Scientist: The target is general secretion pathway protein GspG, from unclassified Acidobacteriota: MLRSTPRLILSFFISTALIGCCQLSPTRAKEDVLRQDLKTLRDEIDNYTRDKEKRPTSLQDLVDSGYLRKIPKDPFTGSADTWRIEDADRPISLDETEPGISNVHSGSNRVGTDGTRYSTW

The binder is a nanobody, numbered sequentially, that starts as: EVQLVESGGGQVETGGSLRLSCQASGSASLIISYAWFRQRPGKEREFVATIDVADGSTTYGSSVKGRFTISRDNAKSTVYLQMNSLKPEDTAVYYCYAETLYTNSWGQGTQVTVSS

The predicted pose of the binder on its target:
Amino acid sequence: MLRSTPRLILSFFISTALIGCCQLSPTRAKEDVLRQDLKTLRDEIDNYTRDKEKRPTSLQDLVDSGYLRKIPKDPFTGSADTWRIEDADRPISLDETEPGISNVHSGSNRVGTDGTRYSTW
Amino acid sequence: EVQLVESGGGQVETGGSLRLSCQASGSASLIISYAWFRQRPGKEREFVATIDVADGSTTYGSSVKGRFTISRDNAKSTVYLQMNSLKPEDTAVYYCYAETLYTNSWGQGTQVTVSS
Repeated sequence: MLRSTPRLILSFFISTALIGCCQLSPTRAKEDVLRQDLKTLRDEIDNYTRDKEKRPTSLQDLVDSGYLRKIPKDPFTGSADTWRIEDADRPISLDETEPGISNVHSGSNRVGTDGTRYSTW
Repeated sequence: EVQLVESGGGQVETGGSLRLSCQASGSASLIISYAWFRQRPGKEREFVATIDVADGSTTYGSSVKGRFTISRDNAKSTVYLQMNSLKPEDTAVYYCYAETLYTNSWGQGTQVTVSS
């Protein structure tokens, strides 16, 4: 009884603790969305660039060309208009005068759960 | 809740300068960063500049770097955008933006028109 009861109680406690530890916080859920949005945007910038042999000049170019259905909302700003665009240093080809977009970042300067700012991800 | 009111917009000639102000009120002491965004005619809203309240670090959009300067006065809960060497392409509605740990706020915008 005593050996069974301590193991059963400990087992229940461990199971409860693990369930509690596995629950996503609202912040971590938004962080997962942000990571996926950044990946999607960067992948489609790369796909556009490879296919067109020039970089997009705006995120809207990705939508207009069919690479995205819509520009996602940044989960920490709540807006699709707050993405920070990073231009390349130089055009990808001799035929282009504008460098175009090479990267994108969150519009939020909040510090994430890993201690880094979202705008640096 | 944070409220933001922009001022200082107007009309200026190419090559001129203008200084925008944004007054924060309400929970303004909780603000961790300010930013300016703009919306040019027929375009989506775009990032212009941001300043961190704690360390004063700044980041600028590539089209304004070297011409625009963001600054702040913590005592007045005010952020500024000094715009120099203005071009017709800078014609836009300029929006103040503030971020706390949990909330985001937008101003209603101020029009800047750069004539040739």

How does it sit?

Colleague: Mostly against target loops. Its CDR3 hydrogen-bonds to target Arg110, which also forms a salt bridge with binder Glu99. CDR1 meets target Asn109 and Arg110, CDR2 reaches Arg84 and Arg117, and the framework covers Asp81, Thr82, Arg84 and Asp87. All structures and outcomes here are computed, not measured.

Scientist: Take L101Q, T103Y and N104D. All three original residues hydrogen-bond to target Arg110, and Asn104 also to the target backbone at Phe76 and Thr77. Is this variant stronger?

Colleague: No, it's predicted to be far weaker, with no reliable pose. Tyrosine may crowd the loop, but the mutations can't be separated.

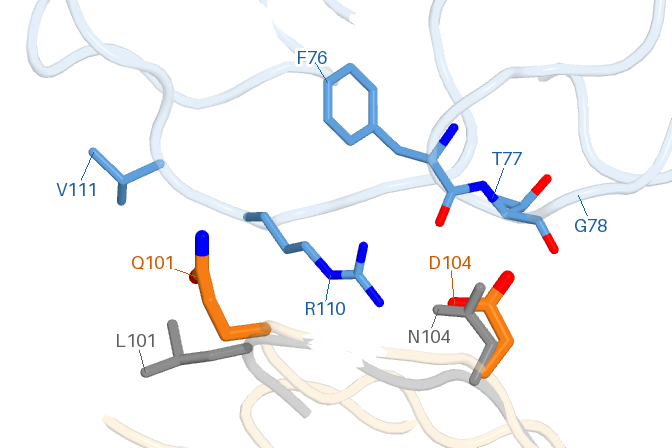
N104D and L101Q overlaid on the earlier pose near target Phe76, Thr77 and Arg110, with old side chains gray, new ones orange and the target blue. The close-ups each come from a single predicted structure, whose polar contacts are dashed; some don't hold up in repeat predictions, and the text doesn't count them.

Scientist: Would D55W, E99T and L101D be preferred? Asp55 has no steady contact, while Glu99 grips target Ser108, Asn109 and Arg110, and Leu101's backbone bonds to Arg110.

Colleague: No, the reference, our best design so far, is predicted to bind far better. The variant finds no dependable placement, perhaps because threonine lacks glutamate's reach and charge.

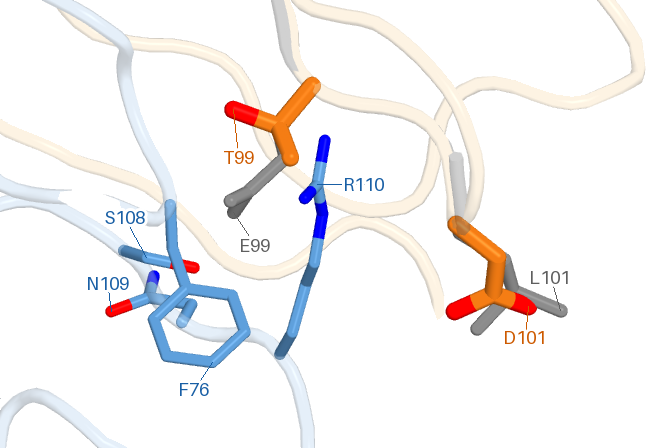
E99T and L101D overlaid on the earlier pose near target Ser108, Asn109 and Arg110.

Scientist: How does binding shift with D52L, Y102D and N104D? Asp52 salt-bridges target Arg117, Tyr102 grazes Arg110, and Asn104 has its hydrogen bonds.

Colleague: Upward, in the prediction, making this the reference. Leu52 rests against target Asn109 and Arg117, and binder Ser33 gains a hydrogen bond to Asn109. Both new aspartates make only glancing contact. Nonpolar packing may outweigh the lost salt bridge, though no mutation is isolated.

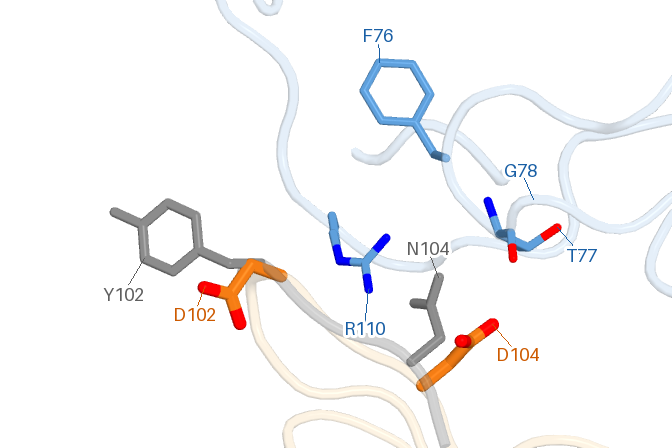
N104D and Y102D near target Phe76, Thr77 and Arg110.

Scientist: Is binding lost with S33D, L101V and D104R? Ser33 bonds to target Asn109, Leu101's backbone to Arg110, and Asp104 skims Thr77 and Arg110.

Colleague: Yes, predicted binding declines steeply, leaving no trustworthy pose. Aspartate may not fit Ser33's space, and the new arginine could repel target Arg110.

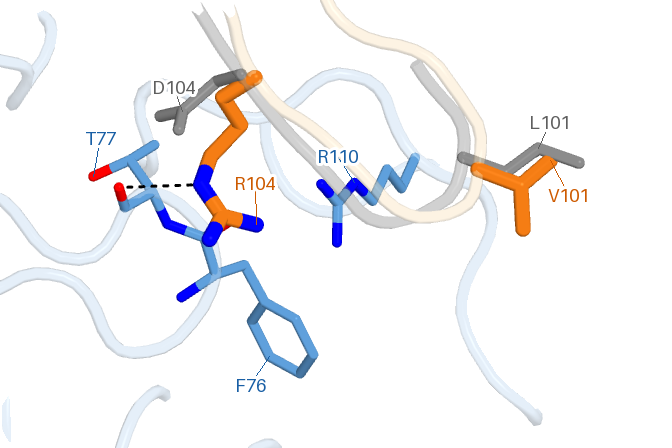
D104R and L101V near target Phe76, Thr77 and Arg110.

Scientist: Are I32V and D55V likely to be harmful? Ile32 leans on target Arg110, and Asp55 has no regular partner.

Colleague: Yes, they're predicted to be harmful. Neither valine holds a contact. Salt bridges form from binder Arg45 to target Asp81 and binder Asp104 to target Arg110, but CDR3's backbone bonds to Arg110 vanish. Isoleucine's extra carbon may help position that arginine.

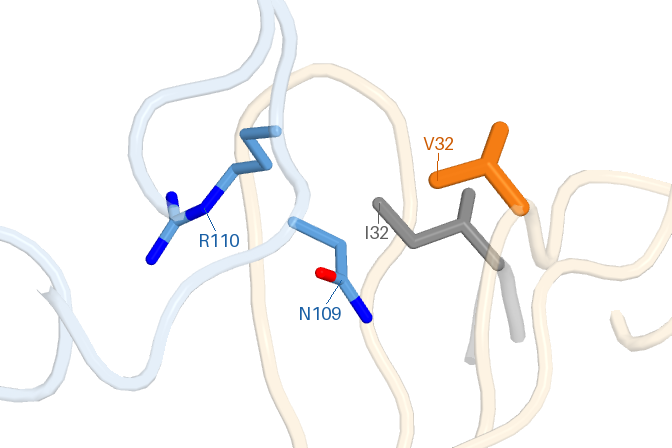
I32V near target Asn109 and Arg110.

Scientist: Is a variant with S33D, T50I and Y97H stronger? Ser33 and Thr50 hydrogen-bond to target Asn109, Thr50 also meets Arg84, and Tyr97 brushes Thr77 and Gly107.

Colleague: No, far weaker by prediction, and its placement is uncertain. Removing both hydroxyls that bond to target Asn109 is a plausible cause.

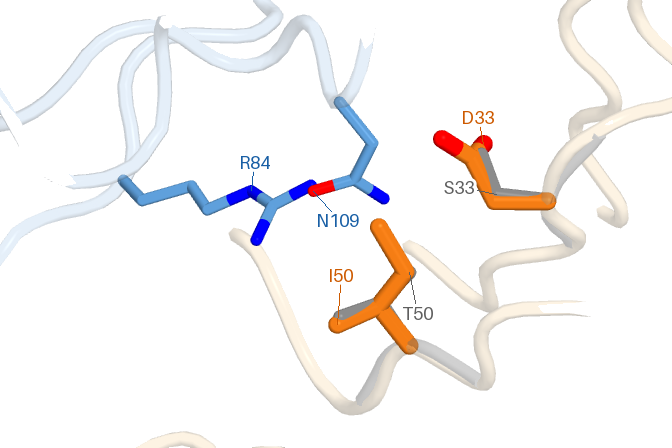
T50I and S33D overlaid on the earlier pose near target Arg84 and Asn109.

Scientist: Would S29G with L52I be preferred? Ser29 makes no lasting contact, and Leu52 lies against target Asn109 and Arg117.

Colleague: Yes, it's predicted to bind better and becomes the reference. Ile52 keeps the same partners and Gly29 has none, so contacts don't explain the gain.

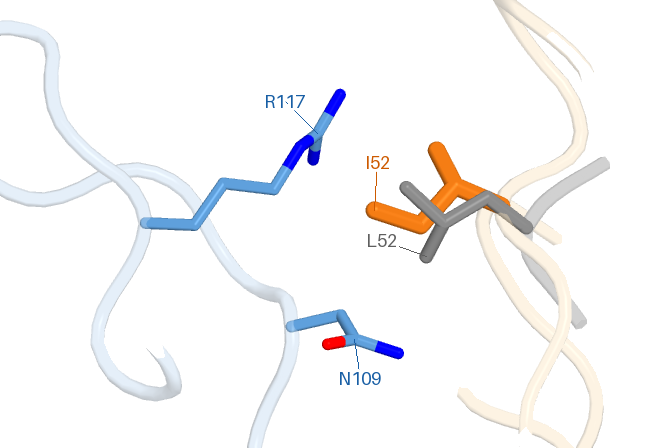
L52I near target Asn109 and Arg117.

Scientist: What shift comes with I52N and D102V? Ile52 sits on target Asn109 and Arg117, while Asp102 just reaches Arg110.

Colleague: Sharply downward in the model, with no settled pose. Asparagine gives up nonpolar surface, and valine removes a negative charge near target Arg110. Either could matter.

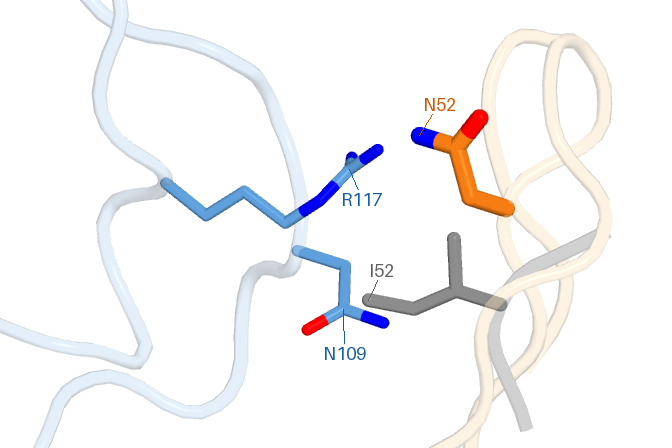
I52N near target Asn109 and Arg117.

Scientist: Is binding lost with S33G and D104S? Ser33 bonds to target Asn109, and Asp104 lightly touches Thr77 and Arg110.

Colleague: Yes, predicted binding declines. Gly33 loses the contact, and Ser104 only grazes target Thr77. The missing hydroxyl at 33 is the likelier cost.

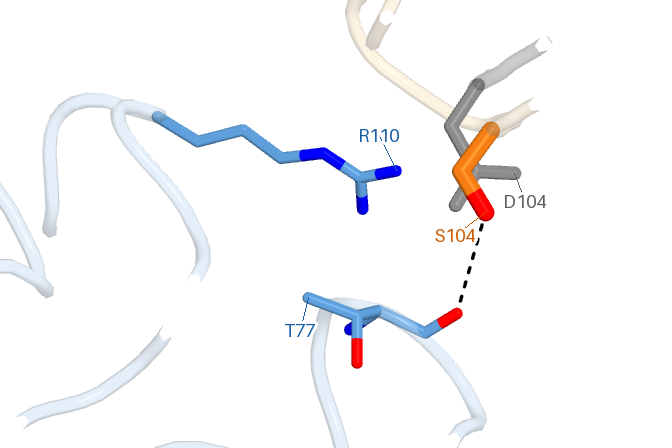
D104S near target Thr77 and Arg110.

Scientist: Are D102S and T103S likely to be harmful? Asp102 skims target Arg110, and Thr103's backbone bonds to it.

Colleague: Yes, likely harmful, the prediction says. Both contacts persist, so they offer no explanation. Lost charge or a floppier loop might be responsible.

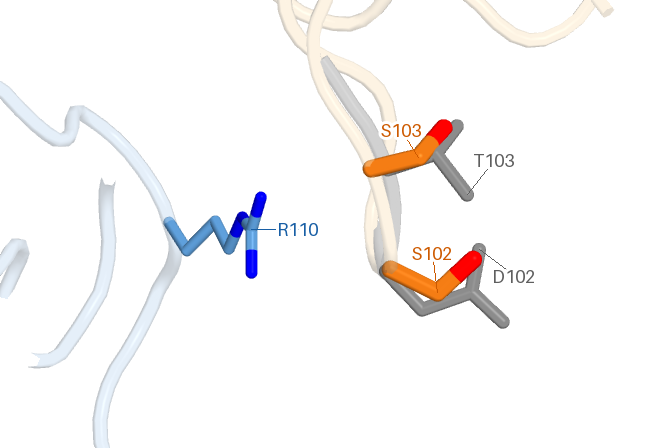
T103S and D102S near target Arg110.

Scientist: Do S33H and T103Y make a stronger binder? They replace the serine bonded to target Asn109 and the threonine bonded to Arg110.

Colleague: No, a much weaker one is predicted, without a credible pose. Both put rings where small side chains sat, which suggests crowding.

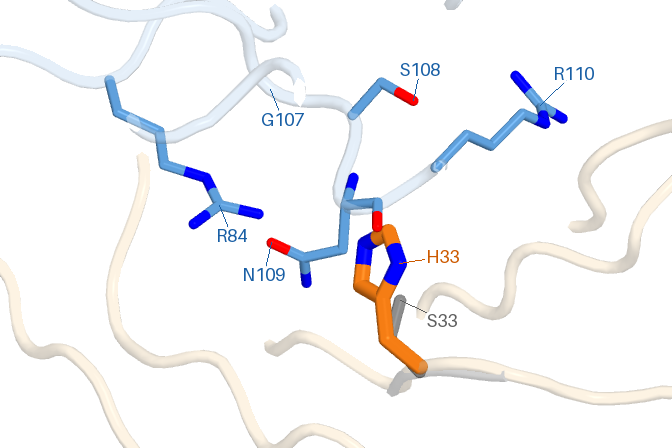
S33H overlaid on the earlier pose near target Arg84, Asn109 and Arg110.

Scientist: Would A54I with Y97D be preferred? Ala54 has no steady partner, and Tyr97 brushes target Thr77 and Gly107.

Colleague: No, the reference is expected to bind far better. The variant's pose is unresolved. Trading an aromatic ring for a charge may disturb the base of CDR3.

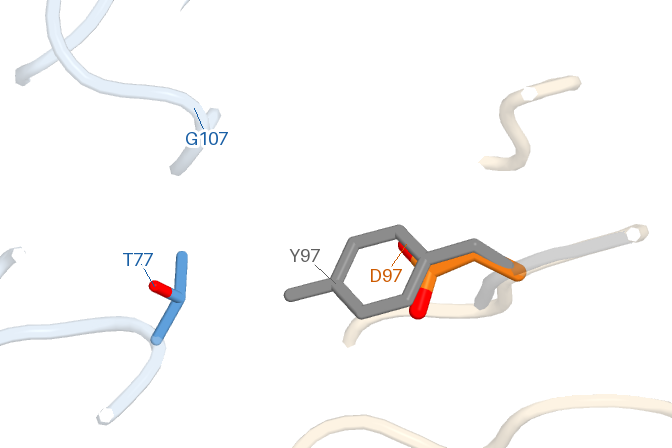
Y97D overlaid on the earlier pose near target Thr77 and Gly107.

Scientist: How does binding shift with I52P, D102G and T103V? Ile52 contacts target Asn109 and Arg117, Asp102 grazes Arg110, and Thr103's backbone bonds to it.

Colleague: Far downward, as computed, with no reliable placement. Proline could distort CDR2 and glycine could loosen CDR3.

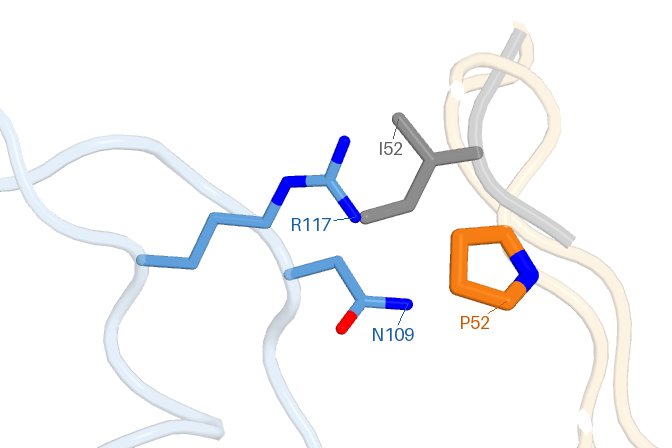
I52P near target Asn109 and Arg117.

Scientist: Is binding lost with L30P and D104S? Leu30 has no consistent contact, and Asp104 skims target Thr77 and Arg110.

Colleague: No, a gain is predicted, and this becomes the reference. Ser104 keeps those light touches, Pro30 makes none, and binder Glu99 stops packing against target Arg110. Proline might stiffen CDR1, but contacts don't show why it helps overall. It does suggest S33G caused the earlier decline with D104S.

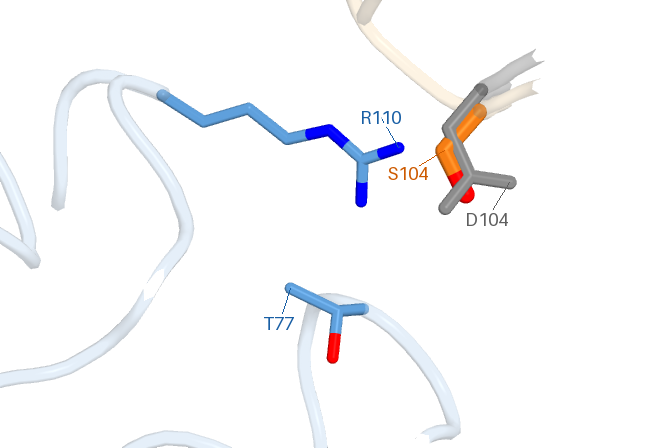
D104S near target Thr77 and Arg110.

Scientist: Are D55V and S104V likely to be harmful? Asp55 still lacks a partner, and Ser104 grazes target Thr77 and Arg110.

Colleague: Yes, very harmful in the prediction. The pose moves, Val55 holds no contact, and Val104 skims target Phe76 and Thr77. Target Arg110 loses Ile32's packing, Glu99's salt bridge and Thr100's backbone bond. Both D55V variants fare worse, hinting at an indirect role for Asp55.

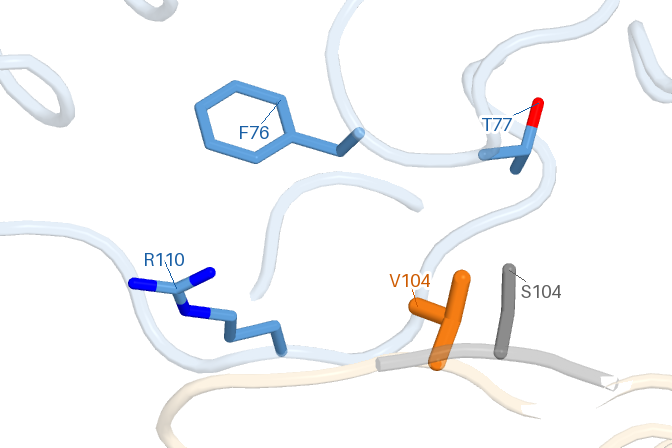
S104V near target Phe76, Thr77 and Arg110.

Scientist: Is Y97F with S104V stronger? Tyr97 now rests on target Thr77, and Ser104 lightly touches Thr77 and Arg110.

Colleague: Yes, it's predicted to be stronger and is the new reference. Phe97 presses against target Thr77 and Thr82, Val104 against Thr77, and binder Ile32 adds Asn109. Nonpolar contact with the threonine methyls may compensate for target Arg110 losing Glu99's salt bridge and the backbone bonds from Thr100 and Thr103. Valine can suit 104, then, which casts more suspicion on D55V.

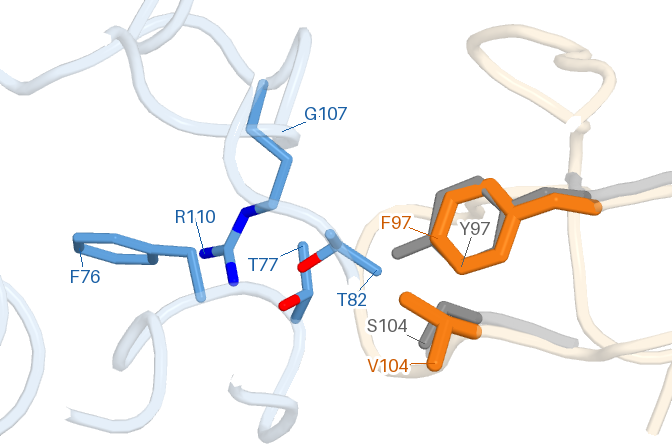
Y97F and S104V near target Phe76, Thr77, Thr82 and Arg110.

Scientist: Would I32Q with I52E be preferred? Both isoleucines touch target Asn109, with Ile32 also on Arg110 and Ile52 on Arg117.

Colleague: No, the reference is modelled as binding far better, and the variant has no convincing pose. These positions seem to need nonpolar packing, despite the nearby positive charges.

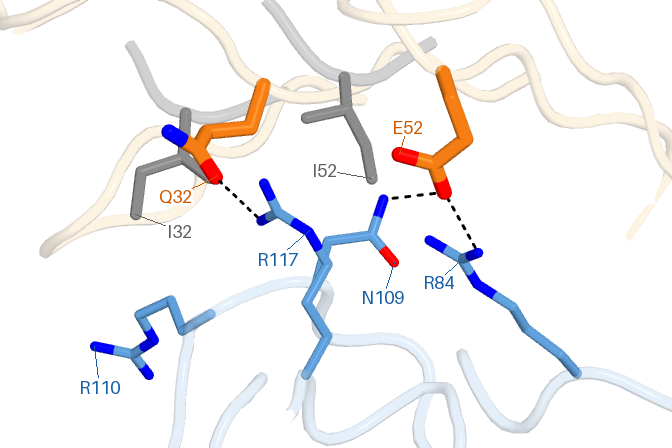
I52E and I32Q near target Asn109, Arg110 and Arg117.

Scientist: What shift follows I52Q and T100Q? Ile52 lies on target Asn109 and Arg117, and Thr100 only brushes Arg110.

Colleague: A large downward one is predicted. Gln52 keeps both partners and even hydrogen-bonds to target Arg117, while Gln100 loses contact. The new bond may not repay the cost of burying a polar group, though T100Q could contribute.

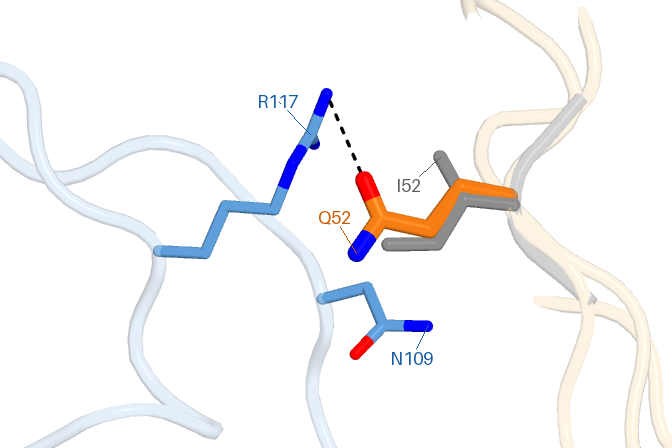
I52Q near target Asn109 and Arg117.

Scientist: Is binding lost with I52V and L101V? Ile52 meets target Asn109 and Arg117, and Leu101's backbone bonds to Arg110.

Colleague: No, predicted binding is about preserved, and the reference stays. The contacts remain, presumably because valine is still nonpolar and the bond at 101 comes from the backbone.

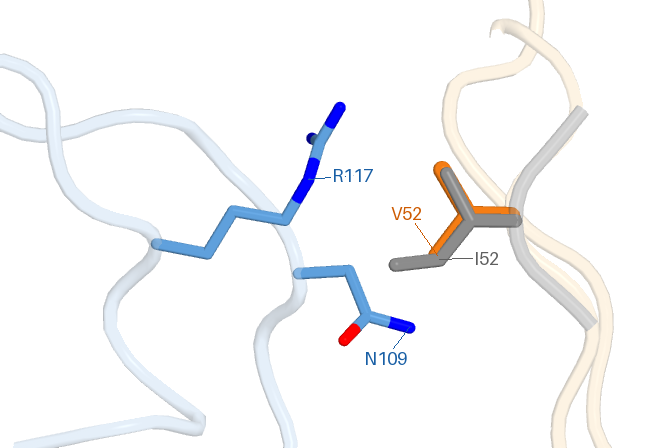
I52V near target Asn109 and Arg117.

Scientist: Which design is best overall?

Colleague: The one carrying S29G, L30P, D52I, Y97F, Y102D and N104V. It has a confidently modelled interface and is predicted to bind far better than the start.

Its sequence is: EVQLVESGGGQVETGGSLRLSCQASGSAGPIISYAWFRQRPGKEREFVATIIVADGSTTYGSSVKGRFTISRDNAKSTVYLQMNSLKPEDTAVYYCFAETLDTVSWGQGTQVTVSS

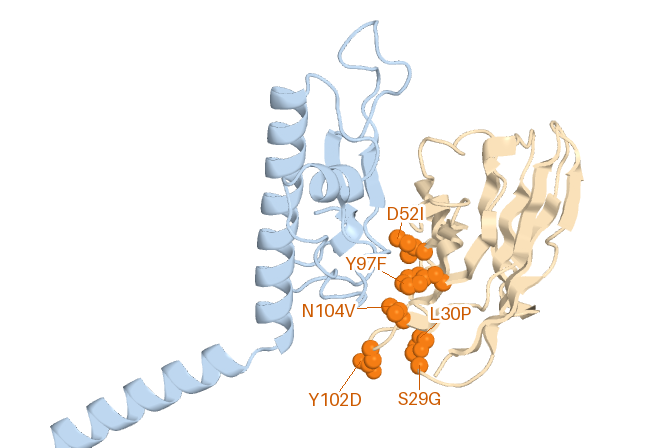
The final complex, target pale blue and binder pale orange, with side chains that differ from the start as orange spheres.

Scientist: So what does this target want?

Colleague: The predictions favor surrounding target Asn109 with small hydroxyls at binder 33 and 50 and branched nonpolar side chains at 32 and 52. Binder Glu99 bonds to target Ser108 and Asn109, and the backbone at 101 holds Arg110. Binder Phe97 and Val104 cover target Thr77, while the unchanged framework meets Asp81, Thr82, Arg84 and Asp87.

They disfavor polar residues or proline at binder 52, replacing Ser33, Asp55, Asp102 or Thr103, and putting aspartate or histidine at 97. Those mutations came in combinations, so each warning is tentative. Overall, the predictions favor close nonpolar packing around a few hydrogen bonds more than they favor salt bridges.